Student: The target is YjcF, a putative N-acetyltransferase from Alphaproteobacteria, and the site lies mainly on its helices and a neighboring loop.

Target sequence: MPRPVISEATEISDLDACFSVRFDVFCIEQKVNQNAEFDGLDDYCRHYLATLDSVEIGTARVRPLDKRVVKIERVAVTRTHRNSGIGRRLVSRALDDARKRGYSTAFLNSQVHACPFYEKLGFLTETRIFSEEGIPHRGMRKTL

Starting nanobody: EVQLVESGGGLVQAGGSLRLSCVASGIDIKNYMMAWYRQPPGNERDWVATINGSNEYYADSVKGRFTVSRDNAKNTLYLQMNSLEPEDTATYYCWDIRRQIWGQGTLVTVSS

Structure prediction before any mutation:
């Protein structure tokens, strides 16, 4: 019985899978501008991939901000696999790896509707609501 | 150095077809997310189609009429354009999304 696999994407084919999930979710579904979504920073980030039966179903990006802080970005799960714990597993794996690498803080900008999801993962709201790509967001932080 | 060179543009009657090519050097296109954009006269560049791995994506305005593909042996990206309309008139560019590199473009003019 197949179950989702969460892994760090290091091979070219795994990275391609991450970018395909982001394109589908953010660019196609959410209509985010492609040049804003693919911002030239991916080579400086770590990427995580969720697959089911070798099909890409989710991804997350981790960007170091400094020696102590990482930013969790580009968390996406394909429509048919949402609300099944994939997003939680992706972020949890990213946080675990960041802690093992010596980071002390994780930061993210959450769409306001998704704040309860990150609160359950131990993130606390840090900023007022602000607009990003026309969608209300809040900055959130977690001690690692 | 990465270079992208588009060709195959020209003048075509409405309802006609053209196939555009983009020859890449400095990268192996099978390993990258590649796209076609177009810039209508006096307007900004608009996304047309994207290919990444085995996945193809199309703007609503071209879906069903245009097909993106690639020939990995020739390191070439293609755009097959069918049922062309005057609104398809534009300079067409290929684009490496991750490295944000544009080609020089090839002009397509669709006359009524």
């Amino acid at each position: 019985m197949p179950r989702p696999v969460i892994s760090e994407a290091t091979e070219i084919s795994d990275l391609d899978a991450c970018f395909s999930v982001r394109f589908d979710v953010f660019c196609i579904e959410q209509k985010v501008n492609q040049n804003a979504e693919f911002d030239g920073l991916d080579d400086y980030c770590r990427h995580y991939l969720a697959t089911l039966d070798s099909v890409e179903i989710g991804t997350a990006r981790v960007r170091p901000l400094d020696k102590r802080v990482v930013k969790i970005e580009r968390v996406a799960v394909t429509r048919t696999h949402r609300n099944s714990g994939i997003g939680r597993r992706l972020v949890s794996r990213a946080l675990d790896d960041a802690r093992k690498r010596g980071y002390s803080t994780a930061f993210l900008n959450s769409q306001v509707h998704a704040c309860p999801f990150y609160e359950k993962l131990g993130f606390l709201t840090e900023t007022r609501i602000f607009s990003e790509e026309g969608i209300p967001h809040r900055g959130m932080r977690k001690t690692l | 150095e990465v270079q992208l060179v588009e060709s195959g543009g020209g003048l075509v009657q409405a309802g006609g077809s053209l196939r555009l090519s983009c020859v890449a050097s400095g990268i192996d296109i099978k390993n990258y997310m590649m796209a076609w954009y177009r810039q209508p006269p006096g307007n900004e560049r608009d996304w047309v189609a994207t290919i990444n791995g085995s996945n193809e994506y199309y703007a609503d305005s071209v879906k069903g009429r245009f097909t993106v593909s690639r020939d990995n042996a020739k390191n070439t990206l293609y755009l097959q354009m069918n049922s062309l309309e005057p609104e398809d008139t534009a300079t067409y560019y290929c684009w490496d999304i991750r490295r944000q590199i544009w080609g020089q473009g090839t002009l397509v003019t669709v006359s009524s």

Numbering each chain sequentially, how do they meet?

Tutor: Every structure and binding outcome here is computed, not measured. Binder M33, W47, T50 and Y57 surround target F23, while I97 meets target F38. Binder N52 hydrogen-bonds to target D16 and S20, Y37 to target Q34, and R98 forms a salt bridge with target D43. This is our first baseline.

Student: What does N31F/N55K/Y57P do to the binder? N31 touches target I12, N55 grazes target S20 and E56, and Y57 covers target F23, D24 and I28.

Tutor: Computed binding goes down sharply, and no reliable placement emerges. Proline may distort CDR2 while removing an aromatic contact, but its effect isn't isolated.

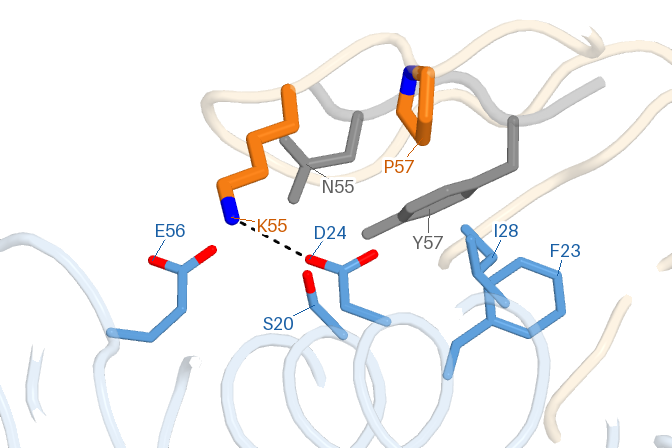
Y57P and N55K near target S20, F23, D24, I28 and E56, with old side chains gray, new ones orange and target residues blue. Here and below, any dashes link polar atoms that lie close in one sampled model; the discussion ignores those that don't recur across predictions.

Student: And N55K/R99K? N55 skims target S20 and E56, and R99 hardly reaches target D43.

Tutor: The predicted effect is positive, making this the baseline. K55 forms salt bridges with target D24 and E56, and K99 with target D43. Both plausibly help by complementing acidic patches.

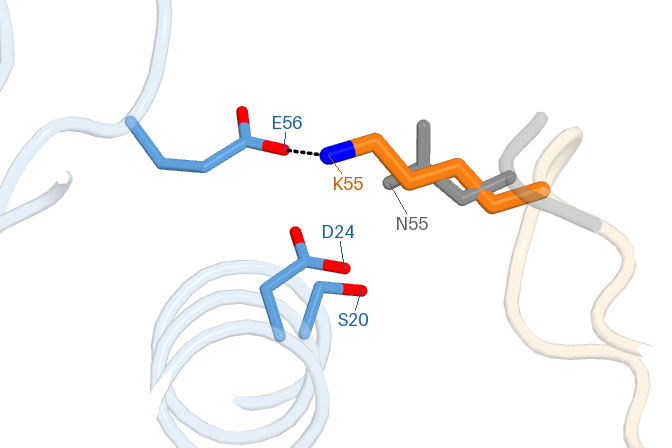
N55K beside target S20, D24 and E56.

Student: What about T50L/K55N? T50 rests against target F23, and K55 holds those new bridges.

Tutor: The modelled interface deteriorates badly, with no dependable pose. Besides the lost charge, leucine may crowd target F23.

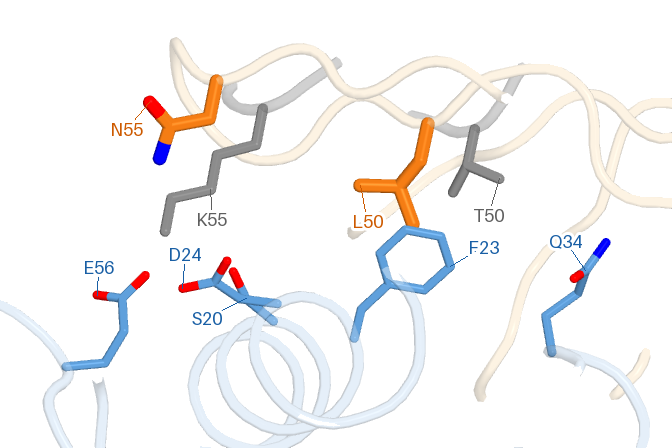
K55N and T50L with target F23, D24, Q34 and E56.

Student: Suppose K55N comes with K30R, where K30 only brushes target D16?

Tutor: Computed binding goes down. R30 finds no stable partner, and N55 merely grazes target S20. Losing the salt bridges is the likely cost.

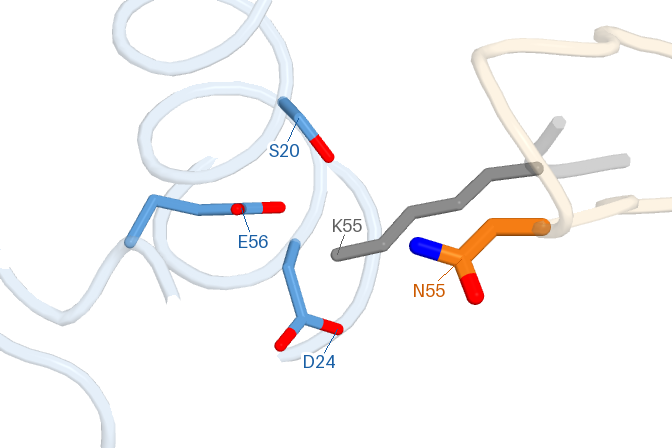
K55N near target S20, D24 and E56.

Student: How does N31D/Y57L/I97S fare? On the target, N31 touches I12, Y57 covers F23, D24 and I28, and I97 meets F38.

Tutor: The predicted effect is negative. The binder shifts: D31 has no lasting contact, L57 meets target F23 and C27, and S97 hydrogen-bonds to target D16. Smaller side chains probably anchor the hydrophobic patch less well.

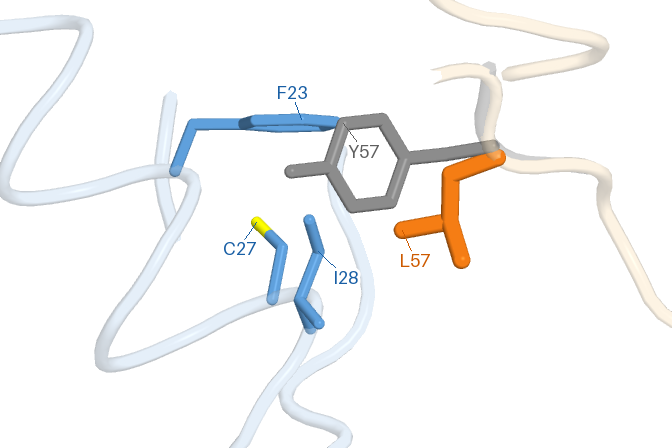
Y57L with target F23, C27 and I28, the old binder overlaid on the new pose.

Student: And Y57W/I97L, replacing those same neighbors of target F23 and F38?

Tutor: The modelled interface improves, and this mutant becomes the baseline. W57 keeps tyrosine's contacts, including a hydrogen bond to target D24, and adds target S20. L97 reaches both phenylalanines. Together they seem to cover the patch more fully.

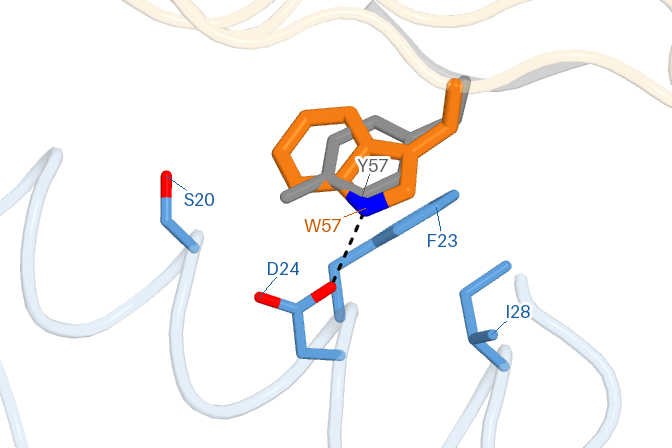
Y57W against target S20, F23, D24 and I28.

Student: What of N31R/Y32H/Q100N? N31 touches target I12 and Y32 grazes target D16. Q100 bonds to the target's F38 backbone and lies against D39 and G40.

Tutor: Computed binding goes up, so all three carry forward. R31 still touches target I12, H32 has no stable partner, and N100 keeps only target D39. These contacts don't explain the gain.

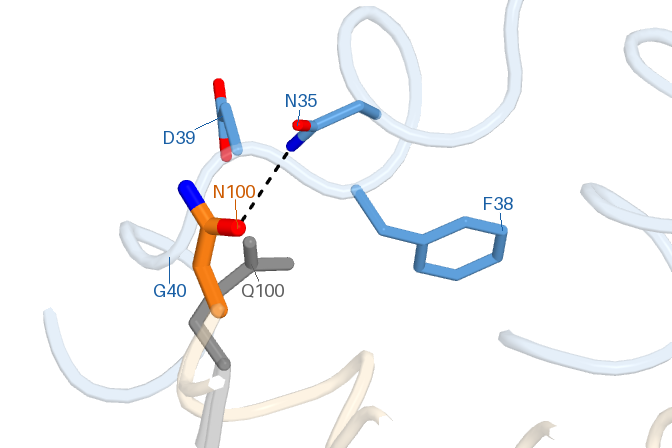
Q100N beside target N35, F38, D39 and G40.

Student: In K30S/S54D/K55R/E56L, only K55 starts with a steady contact, now bridging just the target's own E56. What happens?

Tutor: The predicted effect is positive, giving a new baseline. R55 bridges both target D24 and E56, while the others remain disengaged. Arginine's broad charged group may span the acids better, though no substitution is tested alone.

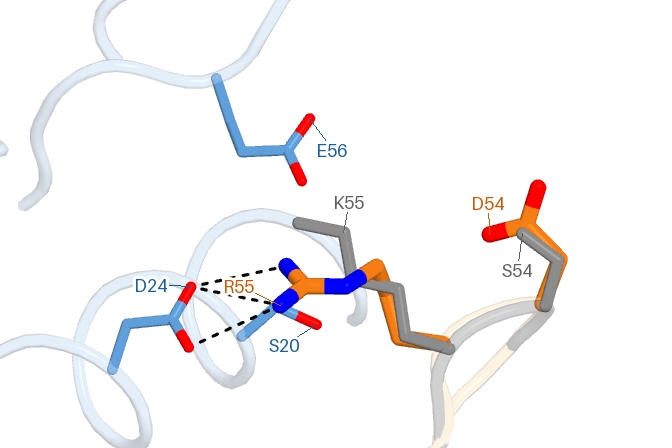
K55R and S54D near target S20, D24 and E56.

Student: And M33Q/G53R/N100T? On the target, M33 lies against F23 and F38, G53 skims D16, and N100 touches D39.

Tutor: Computed binding goes down steeply. R53 gains a bridge to target E56 and T100 meets target G40, but Q33 leaves both phenylalanines for target F19, and binder N52 loses its bond to target S20. The added bridge apparently cannot repay those losses.

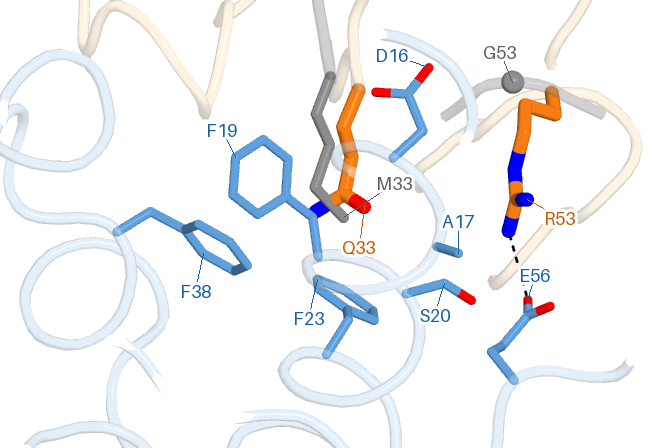
M33Q and G53R with target D16, F19, F23, F38 and E56.

Student: What about R31M/R55T/L97F/R98N? R31 touches target I12, L97 meets target F23 and F38, and R55 and R98 bridge the target's acids.

Tutor: The modelled interface deteriorates greatly. The pose moves, M31 and T55 largely disengage, and N98 meets target I12. F97 retains both phenylalanines, so the lost charge pairs are the likelier cause.

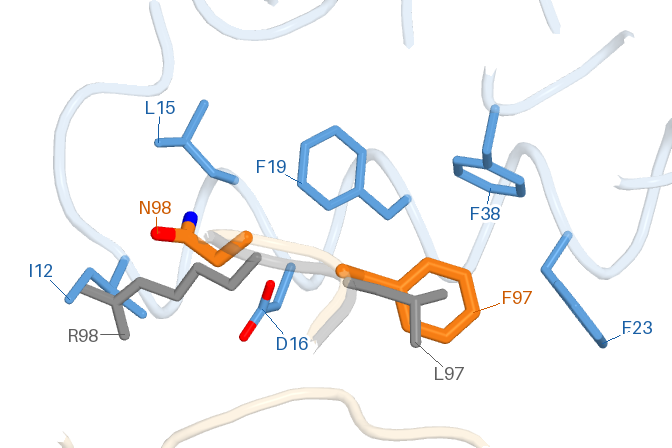
R98N and L97F with target I12, F19, F23 and F38, the old binder overlaid on the new pose.

Student: How about W57H/R98H? W57 spans target S20, F23, D24 and I28, and R98 pairs with target D43.

Tutor: The predicted effect is strongly negative. H57 keeps only target F23, and H98 meets target F19 instead of D43. Histidine seems too small for one role and too weakly charged for the other.

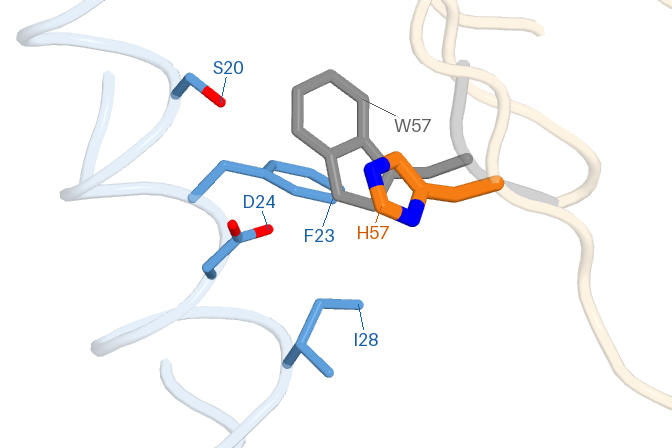
W57H against target S20, F23, D24 and I28.

Student: And R31K/T50V/R55Y? R31 touches target I12, T50 meets target F23, and R55 bridges target D24 and E56.

Tutor: Computed binding goes down. K31 and V50 keep those partners, while Y55 lies along target D16, A17 and S20 and hydrogen-bonds to target E56. That probably cannot replace the salt bridges, and binder L97 also loses target F23.

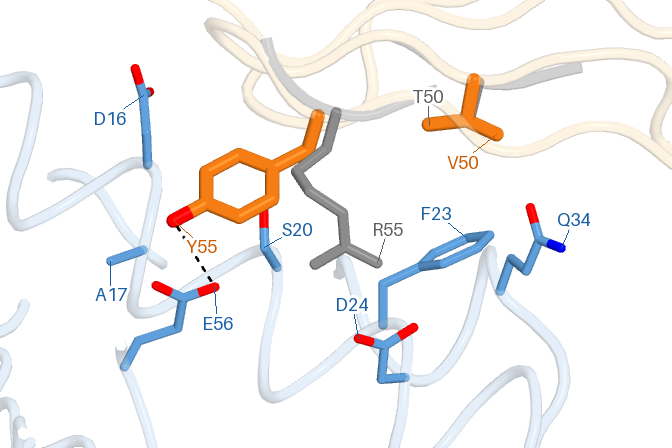
R55Y and T50V near target D16, S20, F23, D24 and E56.

Student: What does R31H/T50K do at those same contacts with target I12 and F23?

Tutor: The modelled interface deteriorates severely, leaving no trustworthy pose. Burying lysine's charge against target F23 is a plausible cause.

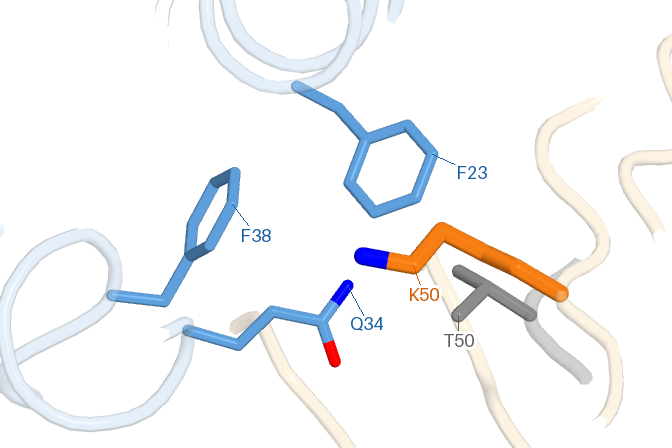
T50K beside target F23, Q34 and F38.

Student: And T50L/N52T/L97F/R98Y? T50 and L97 touch target F23, N52 bonds to target D16 and S20, and R98 bridges target D43.

Tutor: There is a large negative predicted effect. L50 and F97 keep their partners, but T52 only rests on target D16, and Y98 turns to target I12, L15 and F19. Binder R55 also loses target D24. Extra hydrophobic bulk appears a poor trade for these polar links.

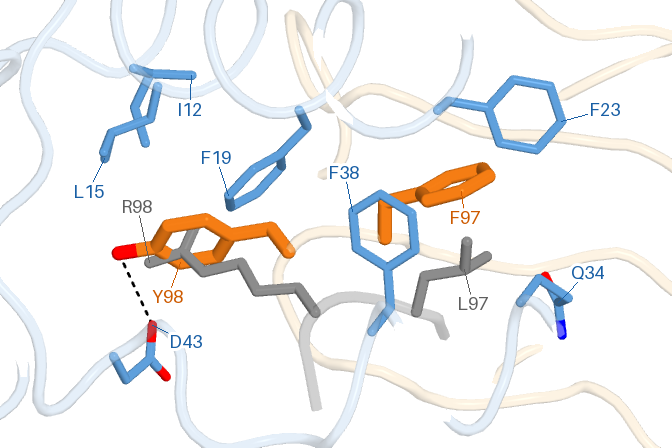
R98Y and L97F with target I12, L15, F19, F23, F38 and D43.

Student: What about T50A/G53F? T50 sits against target F23, and G53 brushes target D16.

Tutor: Computed binding goes down markedly. A50 still touches target F23 and F53 reaches target S13, but binder M33, W95 and R98 lose packing against target F38, N35 and D43, respectively. Replacing glycine may disturb the fit, though alanine could contribute.

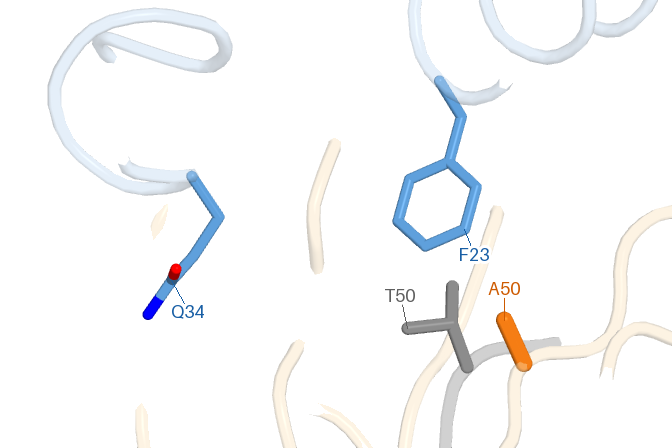
T50A near target F23 and Q34.

Student: Which design is best overall?

Tutor: The baseline carrying K30S/N31R/Y32H/S54D/N55R/E56L/Y57W/I97L/R99K/Q100N. Its computed binding is far above the start's, and its interface is confidently predicted.

Its sequence is: EVQLVESGGGLVQAGGSLRLSCVASGIDISRHMMAWYRQPPGNERDWVATINGDRLWYADSVKGRFTVSRDNAKNTLYLQMNSLEPEDTATYYCWDLRKNIWGQGTLVTVSS

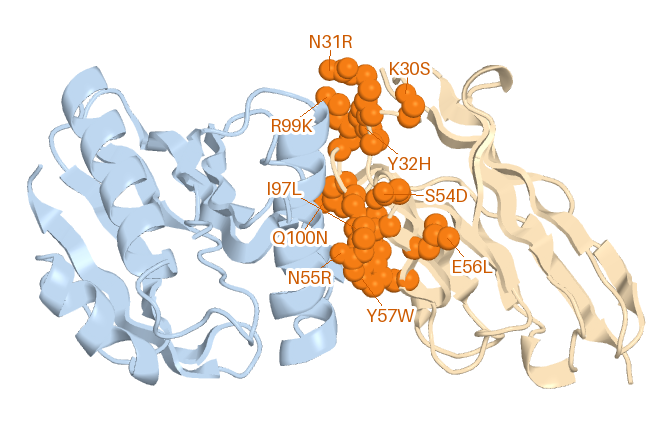
The final complex, with the target pale blue, the binder pale orange and side chains that differ from the start as orange spheres.

Student: So what does this target want from a binder?

Tutor: The predictions favor hydrophobic cover over target F23, I28 and F38, supplied by binder M33, W47, W57 and L97, with a compact T50 alongside. Around that core they favor positive charges: R55 for target D24 and E56, and R98 and K99 for target D43. Binder N52 and Y37 add hydrogen bonds, and W95 lies against target Q34, N35 and F38.

They disfavor mutants that remove the charge at binder position 55 or 98, shrink 57, make 33 polar, enlarge G53 or replace T50. Those substitutions all come in combinations, so each individual warning is an inference.